# Substitutions in a minibinder designed against ribonuclease VapC

The target is the bacterial ribonuclease VapC.

Target sequence: MIVADSNLIAYLLIPGDKSALADEVLLKDADWAVPLICRSEIRNILTLYMRHEGMSLAQARRTMEQAEVLWSSREFAVPSNDVLELTFHHNITAYDGEFVVLAKQLGVPFVTFDKPVRKAFPTLAITAEVFLNP

Starting binder sequence: SEDEVRIAKLLMIVYASDLRKAIANGEPVKKPKAQLAKTLRDYLGVPEDVSDEEFAERKKIAKEVTAGADVPDGLYDELRKNPGAAEAFVNQ

All structures and binding effects described here are predicted by computation, not measured.

## 1. Ile7→Ala

Ile7→Ala makes the modelled interaction weaker than that of the starting design, which remains the incumbent. Ile7, on the binder's first helix, rests against target Leu13 and Gln66. The mutant has no reliable placement, probably because a methyl group cannot fill the space that isoleucine occupies.

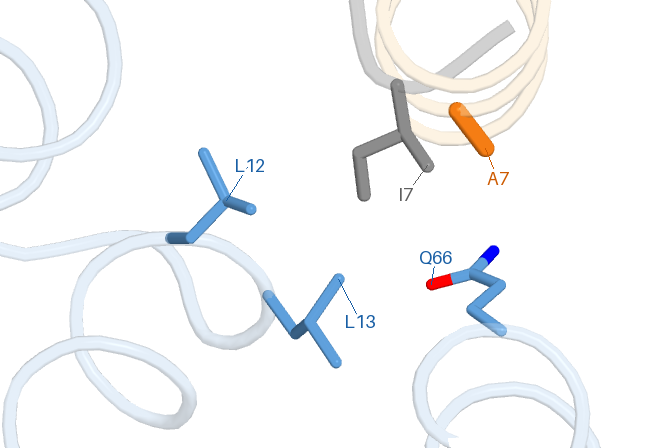
Ile7→Ala beside target Leu12, Leu13 and Gln66, with the old side chain gray, the new one orange and target residues blue. Only one of the repeated predictions is pictured each time, with dashes for its possible hydrogen bonds; some don't hold up in repeat predictions, and the text doesn't count them.

## 2. Arg6→Phe

With Arg6→Phe, the design is expected to be a much weaker binder. Arg6 lies against target Asp23, forms a salt bridge with it and hydrogen-bonds to the backbone of target Leu12. Phenylalanine offers neither charge nor a side-chain donor, which may explain why the binding mode becomes uncertain.

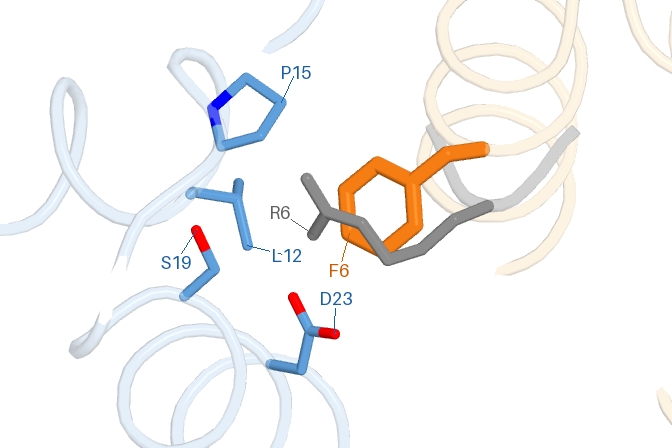
Arg6→Phe laid onto the earlier design's pose, with target Leu12, Pro15, Ser19 and Asp23.

## 3. Ile13→Val/Ser17→Asn

Ile13→Val/Ser17→Asn strengthens the modelled interaction, and this mutant becomes the incumbent. In the first helix, Ile13 only grazes target Leu27 and Ala30, and the smaller valine makes no lasting contact. Asn17, like the serine, just brushes Ala30. Binder Leu10 gains packing with target Leu27, so the helix may sit more snugly, but neither substitution can be credited alone.

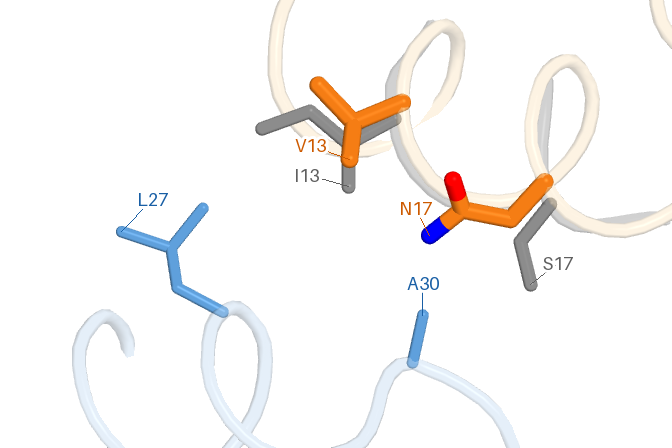
Ile13→Val/Ser17→Asn with target Leu27 and Ala30.

## 4. Val29→Thr

The Val29→Thr mutant is far less likely to bind, by the model. Val29 lies in the binder's second helix and has no persistent contact with the target, yet the mutant cannot be placed with confidence. The contacts do not explain this; exchanging a methyl for a hydroxyl might disturb the binder's own fold.

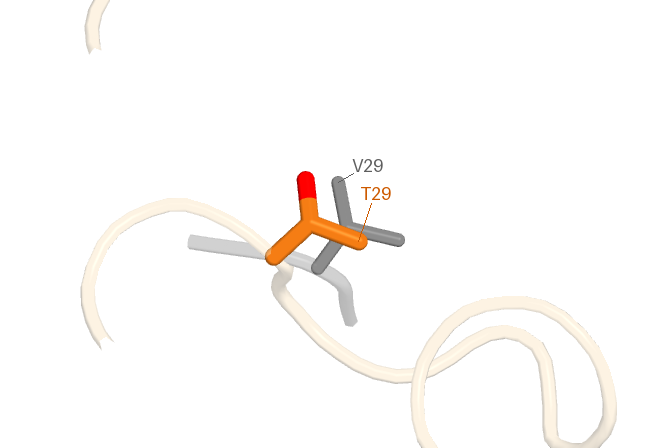
Val29→Thr, with no target residue close enough to draw.

## 5. Arg6→Ala/Ile7→Leu

The modelled interaction gets much weaker with Arg6→Ala/Ile7→Leu, and no dependable pose emerges. Alanine cannot reproduce the arginine's bonds to target Asp23 and Leu12, while leucine presents a different branching pattern to target Leu13 and Gln66. The result agrees with Arg6→Phe in suggesting a need for arginine, although the leucine's share is unknown.

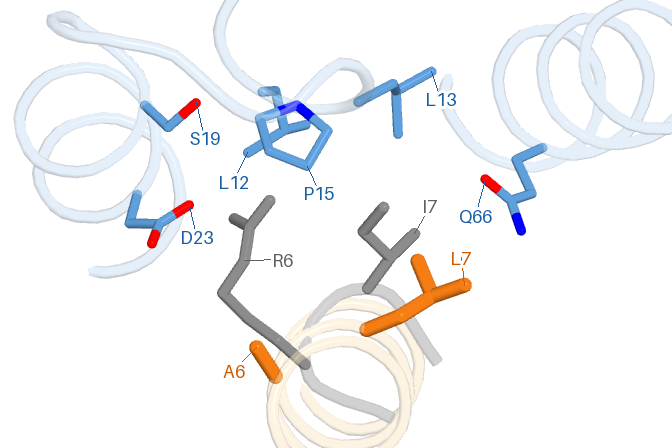
Arg6→Ala/Ile7→Leu with target Leu12, Leu13, Pro15, Ser19, Asp23 and Gln66.

## 6. Glu4→Asp/Leu10→Trp

Glu4→Asp/Leu10→Trp is expected to give a weaker binder. In the incumbent, Glu4 lies against target Arg62 and forms a salt bridge with it, a contact the shorter aspartate does not keep. Leu10 meets target Leu26 and Leu27, whereas tryptophan meets Leu12 and Leu26.

The binder also shifts. Its Val13 reaches target Leu26, and its Asn17 settles against Ala30 and hydrogen-bonds to Asp31. However, binder Leu11 leaves target Leu70, and binder Tyr15 loses its hydrogen bond to the Val69 backbone. The bulky indole may displace the helix, though the lost salt bridge could also contribute.

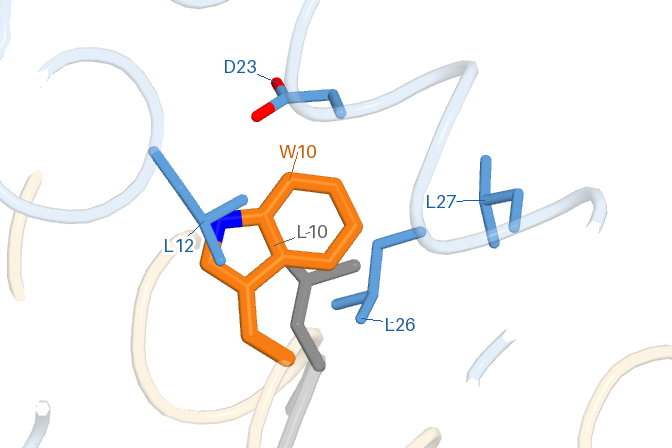
Leu10→Trp with target Leu12, Asp23, Leu26 and Leu27.

## 7. Lys21→Glu

Lys21→Glu leaves the design much less likely to bind, by the model. Lys21, toward the end of the first helix, forms a salt bridge with target Asp31. Reversing its charge presumably turns attraction into repulsion, and the mutant's position on the target becomes uncertain.

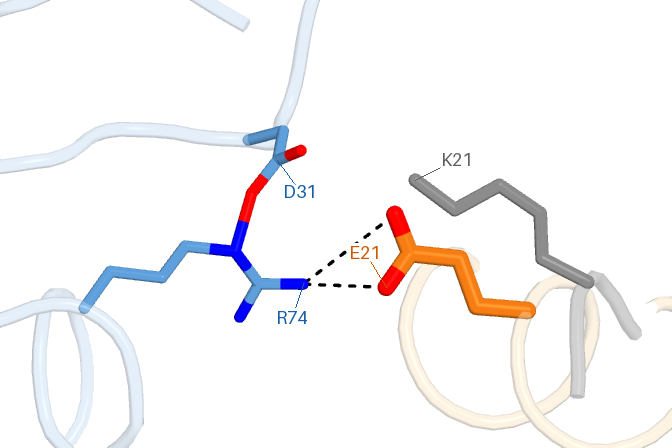
Lys21→Glu with target Asp31 and Arg74.

## 8. Tyr15→Arg/Pro47→Asp

With Tyr15→Arg/Pro47→Asp, the modelled interaction gets much stronger, and the mutant is the new incumbent. Tyr15 leans on target Val69 and hydrogen-bonds to its backbone. Arginine keeps the packing but bonds to target Ser72 instead, a role that suits its long aliphatic stem and polar tip. Position 47, in a binder loop, has no stable target contact before or after.

Binder Asn17 now rests on target Ala30, while binder Leu11 loses Leu70 and binder Gln35 loses its hydrogen bond to Ser72. Arg15 is the more obvious source of the gain, but this pair does not isolate it.

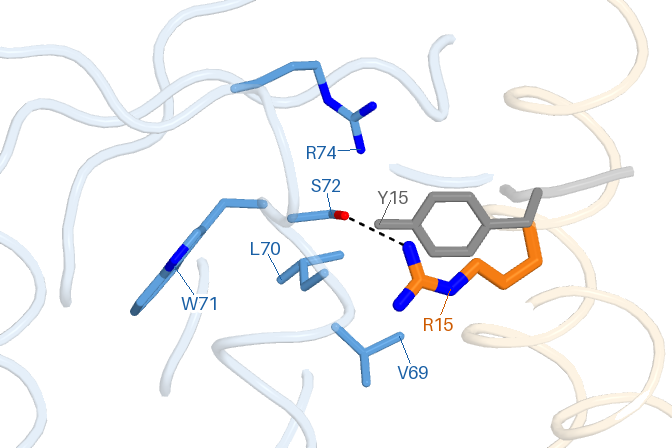
Tyr15→Arg with target Val69, Leu70, Trp71, Ser72 and Arg74.

## 9. Asn17→Asp

The Asn17→Asp mutant is expected to be a far weaker binder. Asn17 sits against target Ala30, next to the acidic Asp31. Aspartate is nearly the same size, so its negative charge is the likely reason that the model no longer finds a convincing pose.

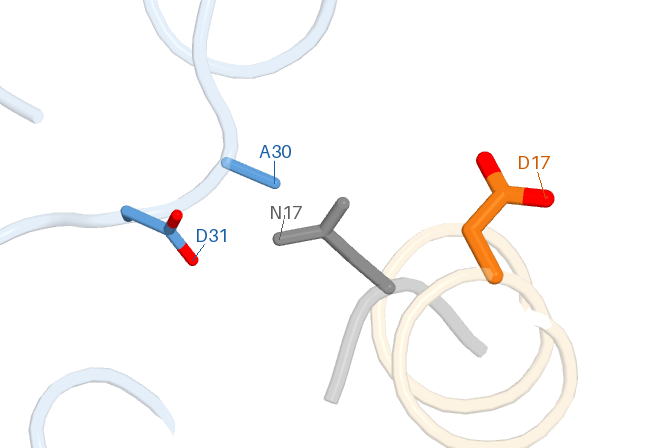
Asn17→Asp with target Ala30 and Asp31.

## 10. Asp3→Glu

Asp3→Glu weakens the modelled interaction. At the start of the first helix, either acid lies against target Pro15, and binder Leu11 even regains contact with target Leu70. The contacts do not account for the decline.

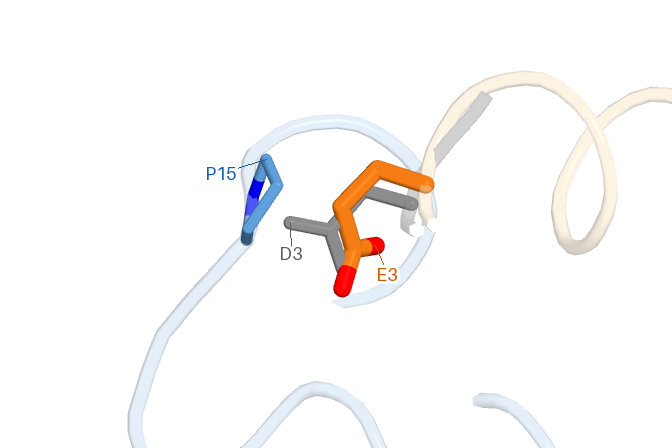
Asp3→Glu with target Pro15.

## 11. Arg41→Met

Arg41→Met makes the design more likely to bind, by the model, and is carried forward in the incumbent. Neither side chain at this second-helix position touches the target consistently. Nevertheless, binder Leu10 gains contact with target Asp23, and binder Val14 with target Leu70. The effect appears indirect, perhaps arising from how the second helix supports the first.

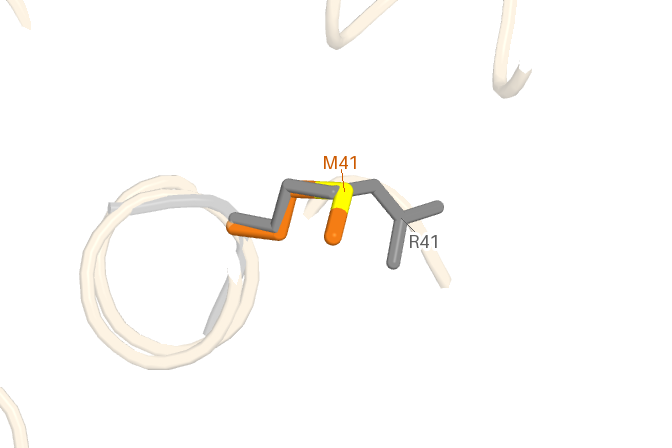
Arg41→Met, with no target residue near enough to show.

## 12. Leu11→Glu/Asp18→Gln

The modelled interaction is much weaker for Leu11→Glu/Asp18→Gln, whose placement is unreliable. Leu11 nestles against target Gln66 and Val69, a partly hydrophobic site where a carboxylate is probably unwelcome. Asp18 hydrogen-bonds to target Ser72 and forms a salt bridge with Arg74, despite lying near the like-charged Asp31. Neutral glutamine would relieve that repulsion but forfeit the salt bridge. Either change could be responsible.

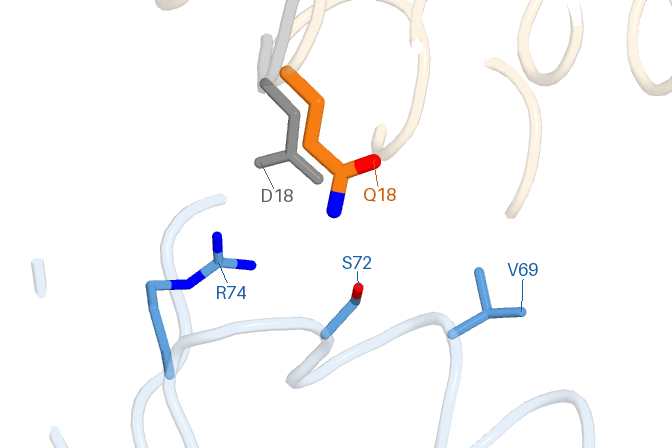
Asp18→Gln with target Val69, Ser72 and Arg74.

## 13. Arg15→Trp/Asn17→Tyr

Arg15→Trp/Asn17→Tyr is expected to produce a much weaker binder. Tryptophan retains contact with target Val69 but lacks the arginine's hydrogen bond to Ser72. Tyr17 keeps the contact with target Ala30 and adds both packing and a hydrogen bond with Asp31. The added contacts evidently do not compensate, whether the cost lies in losing arginine or in accommodating the aromatic rings.

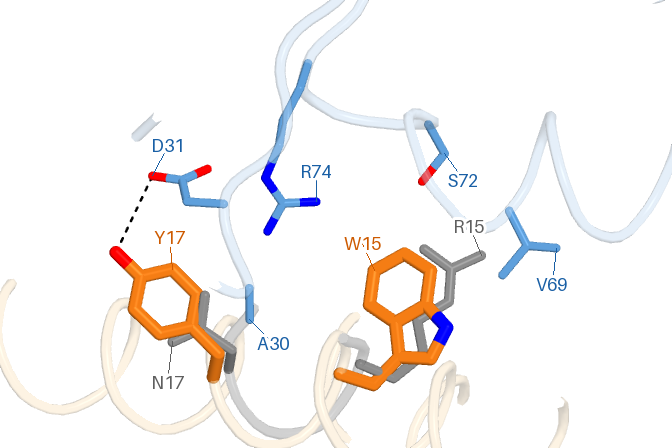
Arg15→Trp/Asn17→Tyr with target Ala30, Asp31, Val69, Ser72 and Arg74.

## 14. Leu11→Tyr/Asp18→Tyr

By the model, Leu11→Tyr/Asp18→Tyr is far less likely to bind. No well-defined complex results. Tyrosine may be too large for the leucine's place against target Gln66 and Val69, and at position 18 it removes the charge that pairs with target Arg74. The two effects cannot be separated.

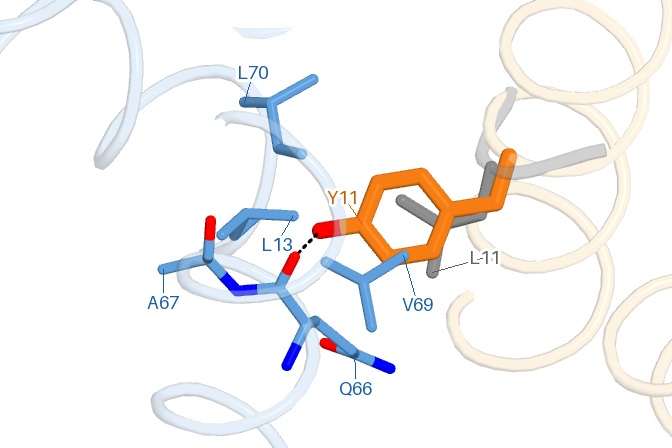
Leu11→Tyr with target Leu13, Gln66, Ala67, Val69 and Leu70.

## 15. Asp3→Glu/Asn17→Glu

Asp3→Glu/Asn17→Glu greatly weakens the modelled interaction and leaves the pose in doubt. The original residues contact target Pro15 and Ala30, respectively. Asp3→Glu alone caused a smaller decline in an earlier incumbent, so Glu17 probably adds to the damage. As with Asp17, an acid near target Asp31 is a plausible cause.

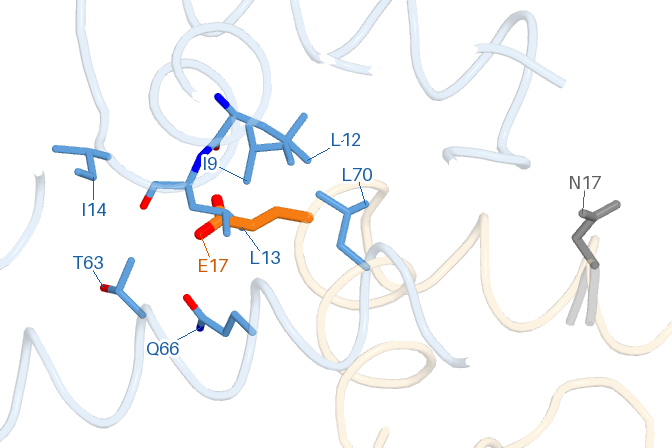
Asn17→Glu laid onto the earlier design's pose, with target Ile9, Leu12, Leu13, Ile14, Thr63, Gln66 and Leu70.

## 16. Val13→Ile/Arg15→Tyr

Val13→Ile/Arg15→Tyr restores the starting residues at both positions and is expected to be a weaker binder than the incumbent. Val13 skims target Leu27 and Ala30, and isoleucine skims only Leu27. Tyr15 keeps the contacts with target Val69 and Ser72 and adds a hydrogen bond to the Val69 backbone, while binder Gln35 bonds to Ser72 again.

However, binder Leu10, Val14 and Asn17 lose their packing with target Asp23, Leu70 and Ala30, respectively. Close seating along the helix seems to matter more than the extra hydrogen bonds.

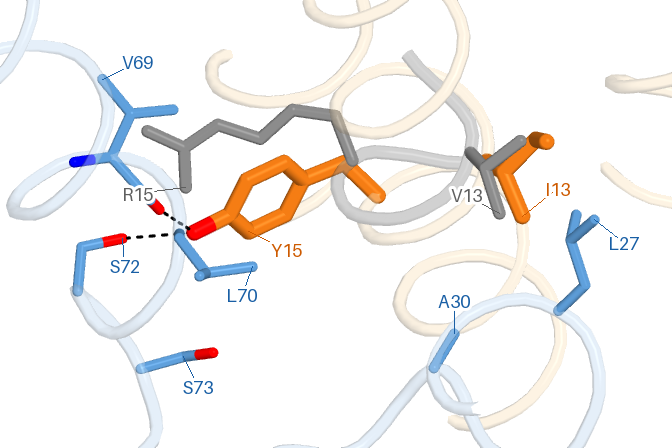
Val13→Ile/Arg15→Tyr with target Leu27, Ala30, Val69, Leu70, Ser72 and Ser73.

## 17. Ile7→Asn/Asp18→Tyr

With Ile7→Asn/Asp18→Tyr, the design is much less likely to bind, by the model, and has no trustworthy placement. Asparagine puts a polar amide where isoleucine fits against target Leu13 and Gln66. Tyrosine again removes the carboxylate that engages target Ser72 and Arg74. Both changes plausibly contribute.

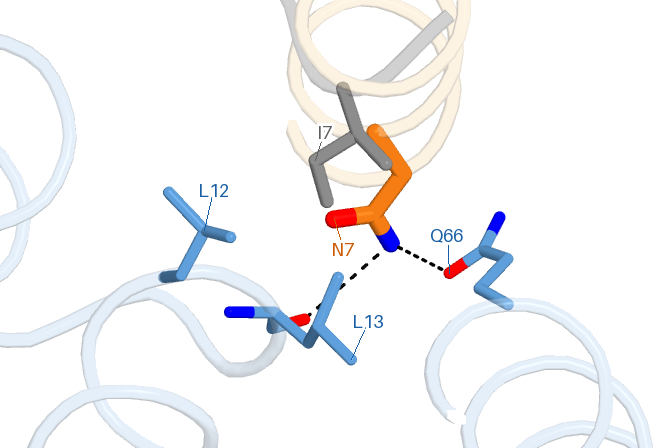
Ile7→Asn with target Leu12, Leu13 and Gln66.

## The resulting design

The best design overall is mutant 11, which carries Ile13→Val/Tyr15→Arg/Ser17→Asn/Arg41→Met/Pro47→Asp. It is expected to be a much stronger binder than the starting design, and its interface is predicted with confidence.

Final binder sequence: SEDEVRIAKLLMVVRANDLRKAIANGEPVKKPKAQLAKTLMDYLGVDEDVSDEEFAERKKIAKEVTAGADVPDGLYDELRKNPGAAEAFVNQ

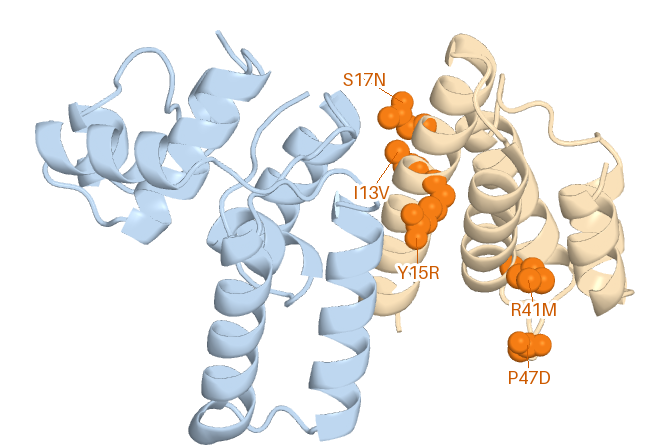
The whole final complex, with the target pale blue, the binder pale orange and side chains that differ from the start as orange spheres.

## What the target wants from a binder

The predictions favor a single binding helix with an aliphatic center. Binder Ile7 meets target Leu13 and Gln66; Leu10 meets Leu12, Asp23, Leu26 and Leu27; Leu11 meets Gln66 and Val69; and Val14 meets Leu26 and Leu70. Shrinking Ile7 is unfavorable. Aromatic or polar replacements in this stripe also fare poorly, although they appear only in paired substitutions.

Around that center, the predictions favor matched charges: binder Arg6 with target Asp23, Asp18 with Arg74, and Lys21 with Asp31. The support for Asp18 again comes from pairs. The preferred combinations also have arginine rather than an aromatic residue at binder position 15, by target Val69 and Ser72, with valine at 13 and a small neutral asparagine at 17, by target Ala30. Aspartate is preferred to glutamate at position 3, by target Pro15.

Acids at binder positions 17 and 21, near target Asp31, are best avoided, as is the loss of Arg6. Residues away from the interface also count: in the binder's second helix, the predictions favor valine over threonine at 29 and methionine over arginine at 41.